The binder covered a mixed surface on the putative quinol monooxygenase YgiN, made of a helical stretch, the strand that follows it and a nearby loop. The starting design was a 90-residue minibinder with two helices, the second of which made most of the contacts.

Target sequence: MIHVIATIRLQPGTRARFLEEFHGIVPDVHAEAGCIEYGPAVDLATDISAQPEVDENAVMVIEKWESLEHLKQHLQAPHMLTYRERVKDLVIETRVQILEPA

Starting binder sequence: GILPILRFIARILQQQLRILRRRVQRLQDIDRRLAREIRSSGDGGSGRLRRRRERVQRQIERLYRIINALQNFLWDVDIAIIRVEQAENQ

Structure prediction before any mutation:
């Protein structure tokens, strides 16, 4: 079992459009072999002082996969390749962390 | 074989992305400093500072376009590596 956190920075004003495209593939990803969790999250504004400033142009994708091999199949799935092309002009930067339980 | 070549290309792209991201961070620091200077300068002195800030922001935008292009190419290289590894294990 592995965790994946993808942090996506977006062109200003495009987050709602990005999430619309992203939600379009979520059912396909949930149907993939080895997908345990997969979904987008955005900053929640709180009064907790340790929280960094909210970024209205960011989306974090929180994922859990049974194995690295399942993640590798996910990266090359047709719906992911199509989605990447559809959103590439909205995305400024993506950073990916691939993590194992400690 | 082709795997060492693909992995070398991936390493070069990763290095270029690291360099570009550091440069963007430095420009963002400059942008924040200029924003503070504009706020504290009053109305009479901010025109030159605003033009300088606009130039910094345009440079950040150009670098992000390059970063985005290199990131997409790195994804394609990673997918190629995965496919070659899978073919070699069959």
């Amino acid at each position: 079992m592995i965790h994946v956190i993808a942090t996506i920075r977006l062109q200003p004003g495009t987050r709602a459009r990005f999430l619309e495209e992203f939600h379009g593939i979520v059912p396909d990803v949930h149907a993939e072999a080895g997908c345990i969790e997969y979904g987008p999250a955005v900053d929640l504004a709180t009064d907790i002082s340790a929280q960094p400033e909210v970024d209205e142009n960011a989306v974090m994708v929180i994922e859990k996969w049974e194995s690295l091999e399942h993640l590798k199949q996910h990266l090359q799935a047709p719906h992911m390749l199509t989605y990447r092309e559809r959103v590439k002009d909205l995305v400024i930067e993506t950073r990916v962390q691939i993590l194992e339980p400690a | 074989g082709i795997l060492p070549i693909l992995r070398f290309i991936a390493r070069i792209l990763q290095q270029q992305l690291r360099i570009l991201r550091r440069r963007v961070q430095r420009l963002q620091d400059i942008d924040r400093r200029l924003a503070r200077e504009i706020r504290s300068s009053g109305d009479g002195g901010s025109g030159r500072l605003r033009r300088r800030r606009e130039r910094v922001q345009r440079q950040i935008e150009r670098l992000y376009r390059i970063i985005n292009a290199l990131q997409n190419f790195l994804w394609d290289v990673d997918i190629a590596i995965i496919r070659v590894e899978q073919a070699e294990n069959q």

All structures and binding effects described here were computed, and none was measured in an experiment. Each variant was compared with the working design, the best one up to that point. Replacements are always in the binder, and target residues are marked as such.

## Variant 1: Gln71Asn

Gln71Asn, in the second helix, was predicted to weaken binding. Gln71 had packed against target Thr94 and hydrogen-bonded to its backbone. Asparagine, one carbon shorter, only grazed the strand, which suggested that reach mattered in this setting. Gln71 stayed.

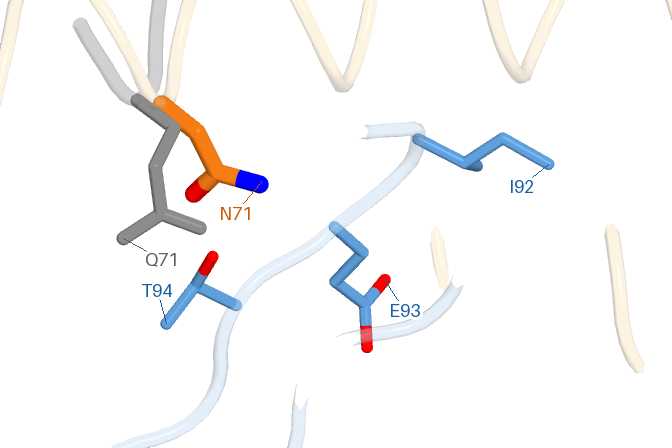
Gln71Asn beside target Ile92, Glu93 and Thr94, with the old side chain gray, the new one orange and target residues blue. Only one of the repeated predictions is pictured each time, with dashes for its possible hydrogen bonds; the discussion ignores those that don't recur across predictions.

## Variant 2: Tyr64Leu + Asn68Asp + Asn72Gln

With Tyr64Leu + Asn68Asp + Asn72Gln, predicted binding was greatly reduced. Tyr64 had hydrogen-bonded to target Arg9 and lain against target Ile92 and Glu93. Asn68 had bonded to the backbone of target Val91, and the backbone of Asn72 to target Arg84. The variant could not be placed reliably on the target, and no single replacement could be blamed.

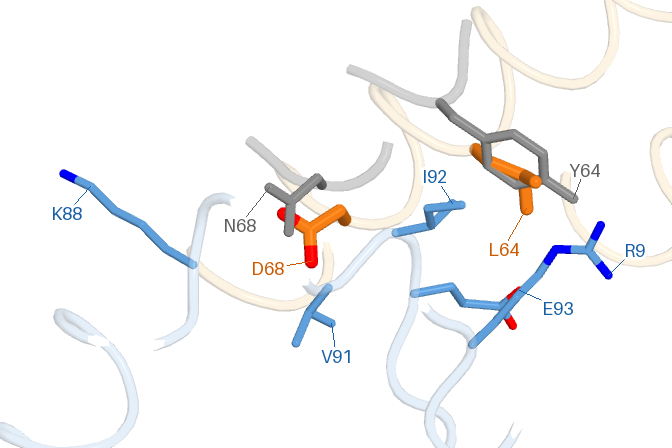
Tyr64Leu and Asn68Asp with target Arg9, Lys88, Val91, Ile92 and Glu93.

## Variant 3: Arg39Glu + Gln71Asn + Gln86Glu

Arg39Glu + Gln71Asn + Gln86Glu gave a poorer predicted binder. Position 39, in the first helix, had no lasting target contact with either residue. Position 86 traded a hydrogen bond to target Gln76 for one to target Gln73. Asn71 again lost the bond to target Thr94, a plausible cause given variant 1.

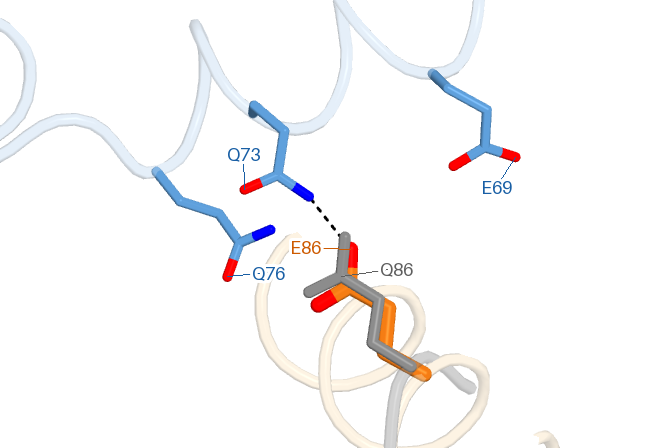
Gln86Glu near target Glu69, Gln73 and Gln76.

## Variant 4: Ile79Ser

Ile79Ser was predicted to impair binding severely. Ile79 had only brushed target Leu75, Gln76, Leu81 and Arg84, yet with serine no reliable binding mode emerged. Such light contacts did not explain the size of the loss. Isoleucine may have shielded this partly nonpolar patch or steadied the helix, which small, polar serine would do poorly.

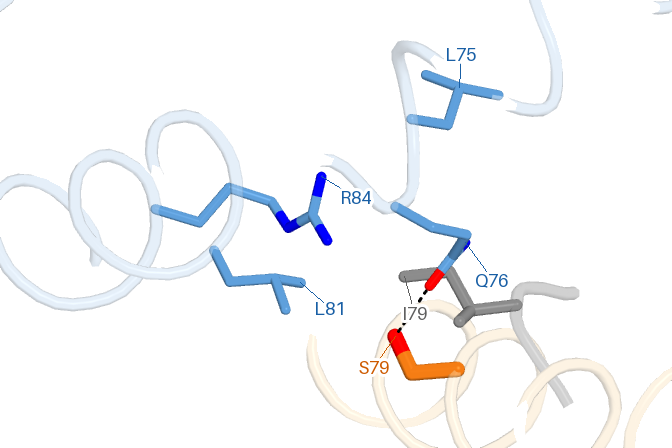
Ile79Ser facing target Leu75, Gln76, Leu81 and Arg84.

## Variant 5: Asn72Trp

Asn72Trp improved predicted binding. The backbone hydrogen bond to target Arg84 survived, and the indole added packing against target Arg84, Lys88 and Val91. Arginine and lysine have long hydrocarbon stems, so together with valine they probably offered a good bed for a broad ring. Nearby, Ile67 and Gln71 settled against target Glu93. This variant became the working design.

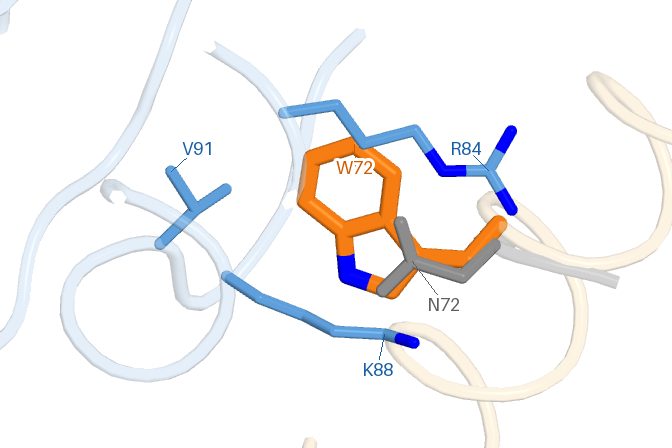
Asn72Trp against target Arg84, Lys88 and Val91.

## Variant 6: Trp75Ile

Trp75Ile reduced predicted binding. Trp75 had packed on target Met80 and Arg84 and hydrogen-bonded to the backbone of target Leu75. Isoleucine, smaller and without a side-chain donor, kept only the Arg84 contact. The bonds from Trp72 and Asp76 to that arginine also disappeared, suggesting that the large ring helped organize its neighbors.

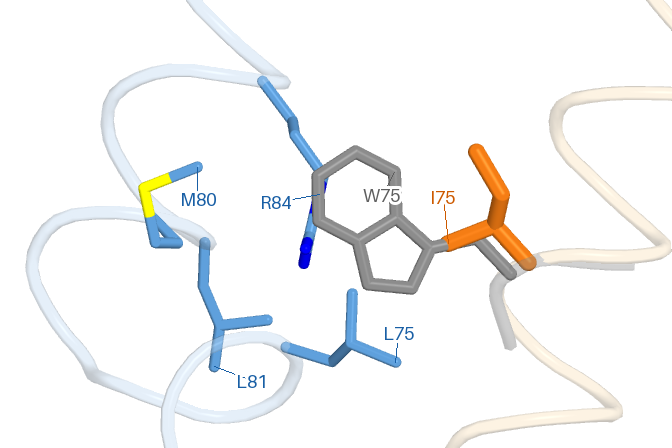
Trp75Ile among target Leu75, Met80, Leu81 and Arg84.

## Variant 7: Gln28Glu + Trp72Asn + Trp75Phe

Gln28Glu + Trp72Asn + Trp75Phe was predicted to weaken binding. Glu28, in the first helix, formed a salt bridge with target Arg9, which glutamine had scarcely reached. Phe75 packed on target Leu81 and Arg84 but could not bond to the backbone of target Leu75. Asn72 gave up the packing gained in variant 5, which may alone have accounted for the decline.

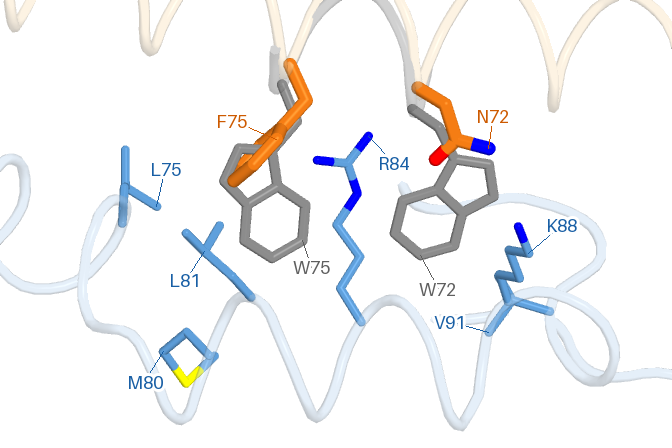
Trp75Phe and Trp72Asn with target Leu75, Met80, Leu81, Arg84, Lys88 and Val91.

## Variant 8: Gln71Asn

Gln71Asn, now alongside Trp72, left predicted binding essentially unchanged. This time asparagine held the backbone bond to target Thr94 and packed on target Glu93. Asn68 and Trp72 gained bonds to the backbone of target Lys88, while Arg21 and Tyr64 each lost a hydrogen bond. Trp72 had apparently seated the helix so that a shorter amide sufficed. The working design kept Gln71.

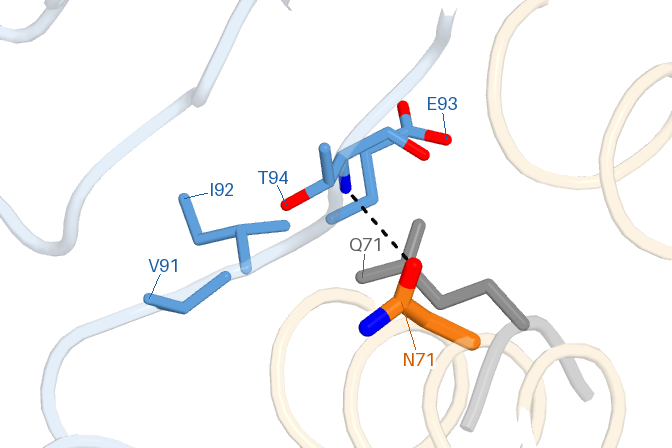
Gln71Asn along target Val91, Ile92, Glu93 and Thr94.

## Variant 9: Tyr64Val + Trp72Gln + Ile82Trp

Tyr64Val + Trp72Gln + Ile82Trp was a much poorer predicted binder. It removed the rings that packed on target Ile92 and Val91, and added bulk where Ile82 had met target Lys72. No dependable complex was obtained. Like variant 2, it combined an aliphatic residue at 64 with glutamine at 72, but neither replacement was tested alone.

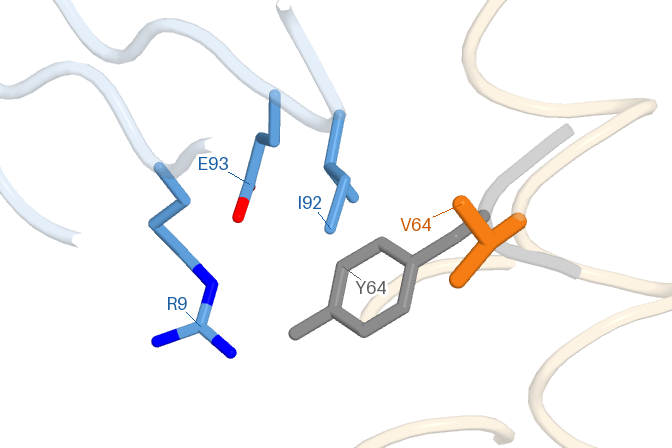
Tyr64Val, laid onto the earlier design's pose, near target Arg9, Ile92 and Glu93.

## Variant 10: Gln86Ser

Predicted binding was about the same with Gln86Ser. Near the end of the second helix, Gln86 had made only glancing contact with target Gln73 and Gln76, so the shorter serine probably lost little by making none. It was not adopted.

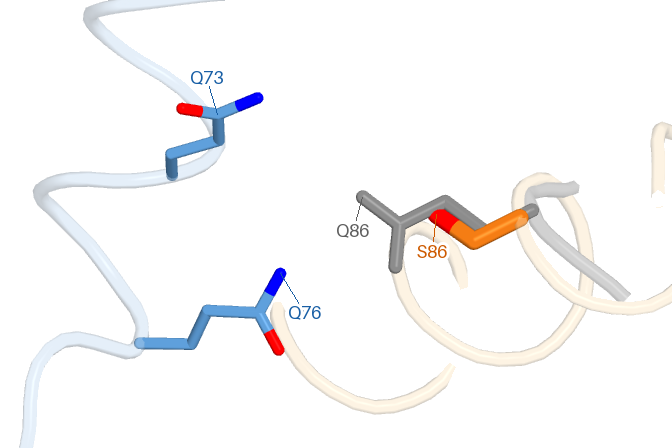
Gln86Ser near target Gln73 and Gln76.

## Variant 11: Tyr64Glu + Ile79Val + Arg83Lys

Tyr64Glu + Ile79Val + Arg83Lys left predicted binding unchanged overall. Glu64 replaced the hydrogen bond to target Arg9 with a salt bridge and still packed on target Ile92. Val79 touched target Leu75 as well as Gln76, retaining the nonpolar character that serine had lacked. Lys83 rested against target Gln76 where arginine had hydrogen-bonded. Gains and losses may have cancelled, and none of the three was kept.

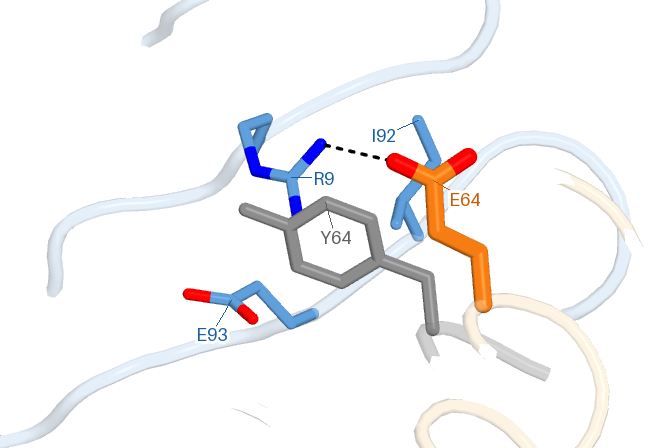
Tyr64Glu beside target Arg9, Ile92 and Glu93.

## Variant 12: Gln86Thr

Gln86Thr made no appreciable difference to predicted binding. Like serine, threonine made no lasting contact with target Gln73 or Gln76, again suggesting that Gln86 contributed little. The working design stood.

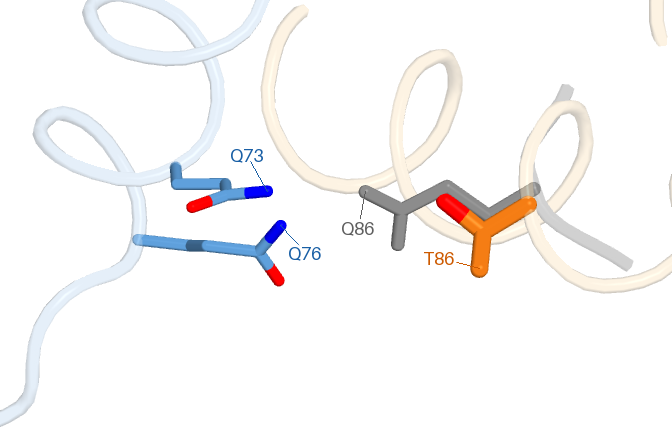
Gln86Thr near target Gln73 and Gln76.

## Variant 13: Ile67Lys

Ile67Lys was predicted to impair binding. Lysine turned a packing contact with target Glu93 into a salt bridge, while Arg21 lost its packing on that glutamate and its bond to the backbone of target Thr94. Arg21 already paired with target Glu93, so a second positive charge may have competed with it while sacrificing nonpolar contact.

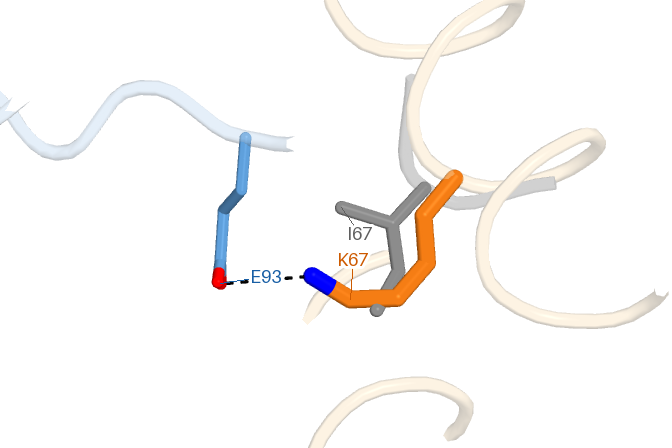
Ile67Lys next to target Glu93.

## Variant 14: Ile67Met + Gln71Asn + Gln86Glu

Ile67Met + Gln71Asn + Gln86Glu was predicted to strengthen binding. Flexible, uncharged Met67 packed on target Ile92 as well as Glu93, and Asn71 kept the backbone bond to target Thr94. Glu86 hydrogen-bonded to target Gln73 and Gln76, despite the like charge of target Glu69 nearby. Tyr64 left target Arg9 and packed on target Gln11 and Pro12.

Arg21 lost the same packing and hydrogen bond as in variant 13, so that loss alone probably did not explain the lysine result. No replacement could be credited individually, and all three entered the working design.

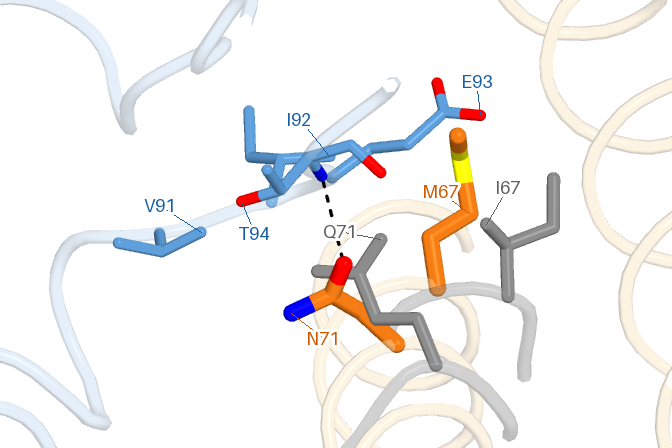
Gln71Asn and Ile67Met along target Val91, Ile92, Glu93 and Thr94.

## Variant 15: Gly47Pro + Asn68Ala + Trp72Asp

Gly47Pro + Asn68Ala + Trp72Asp reduced predicted binding. Position 47 stayed clear of the target. Ala68 lost the hydrogen bonds that Asn68 had made to the backbone of target Lys88, Val91 and Ile92. Asp72 formed a salt bridge with target Arg84, but lay near target Glu85 and no longer covered target Val87 and Val91. Either loss could have contributed.

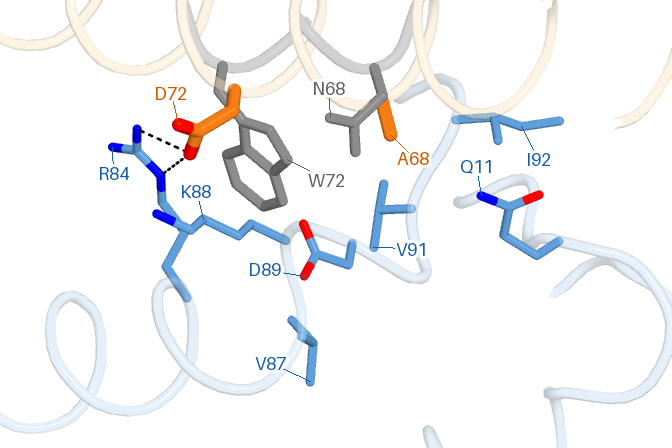
Trp72Asp and Asn68Ala with target Gln11, Arg84, Val87, Lys88, Asp89, Val91 and Ile92.

## Variant 16: Trp72Asp

Trp72Asp alone also gave a poorer predicted binder. The salt bridge to target Arg84 formed again, but the packing across target Arg84, Val87, Lys88 and Val91 was gone. Despite its positive charges, this patch seemed to reward nonpolar coverage more than an opposite charge. Trp72 was retained.

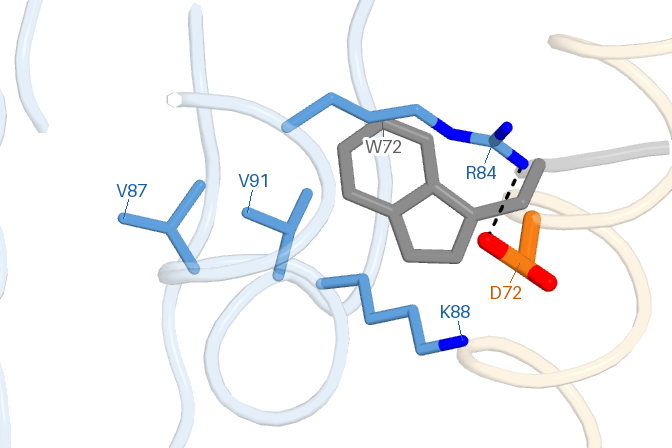
Trp72Asp facing target Arg84, Val87, Lys88 and Val91.

## Variant 17: Ser46Ala

With Ser46Ala, predicted binding was effectively unchanged. Neither residue made a steady target contact from this early part of the second helix, and the replacement was not kept.

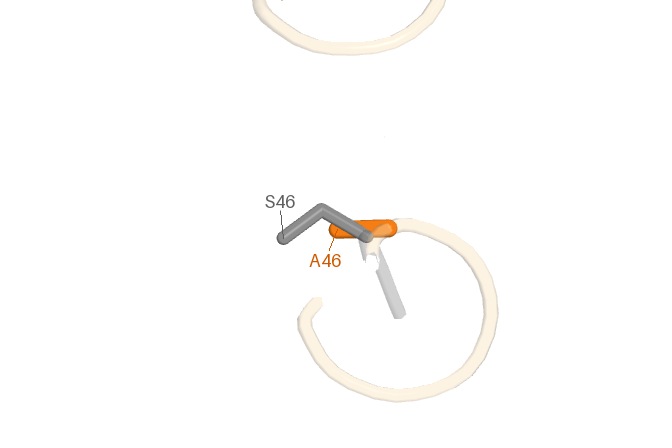
Ser46Ala, with no target residue close enough to be drawn.

## The resulting design and what the target favors

The best design was variant 14, carrying Ile67Met + Gln71Asn + Asn72Trp + Gln86Glu. It was a much better predicted binder than the start, with a confidently modelled interface.

Final binder sequence: GILPILRFIARILQQQLRILRRRVQRLQDIDRRLAREIRSSGDGGSGRLRRRRERVQRQIERLYRIMNALNWFLWDVDIAIIRVEEAENQ

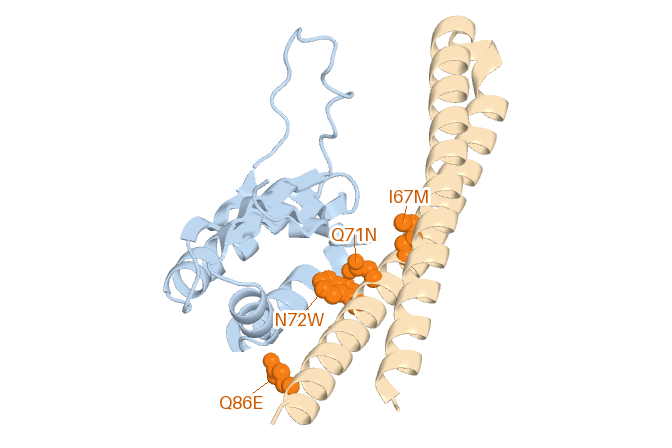
The final complex, with the target pale blue, the binder pale orange and side chains that differ from the start as orange spheres.

The predictions favored tryptophans at binder positions 72 and 75, one covering target Arg84, Val87, Lys88 and Val91, the other target Met80 and Arg84. Along the target strand, they favored a nonpolar residue at 67 against target Ile92 and Glu93, and amides at 68 and 71 bonding to exposed backbone, with asparagine adequate at 71 once Trp72 was present. Position 79 appeared to need a nonpolar side chain. Position 64 packed on target Ile92 as tyrosine or glutamate, and position 86 was permissive.

Salt bridges from Arg21, Asp76 and Glu85 to target Glu93, Arg84 and Lys72, respectively, persisted but were not tested directly. The predictions argued against shrinking either tryptophan, placing serine at 79, or trading packing for a salt bridge at 67 or 72.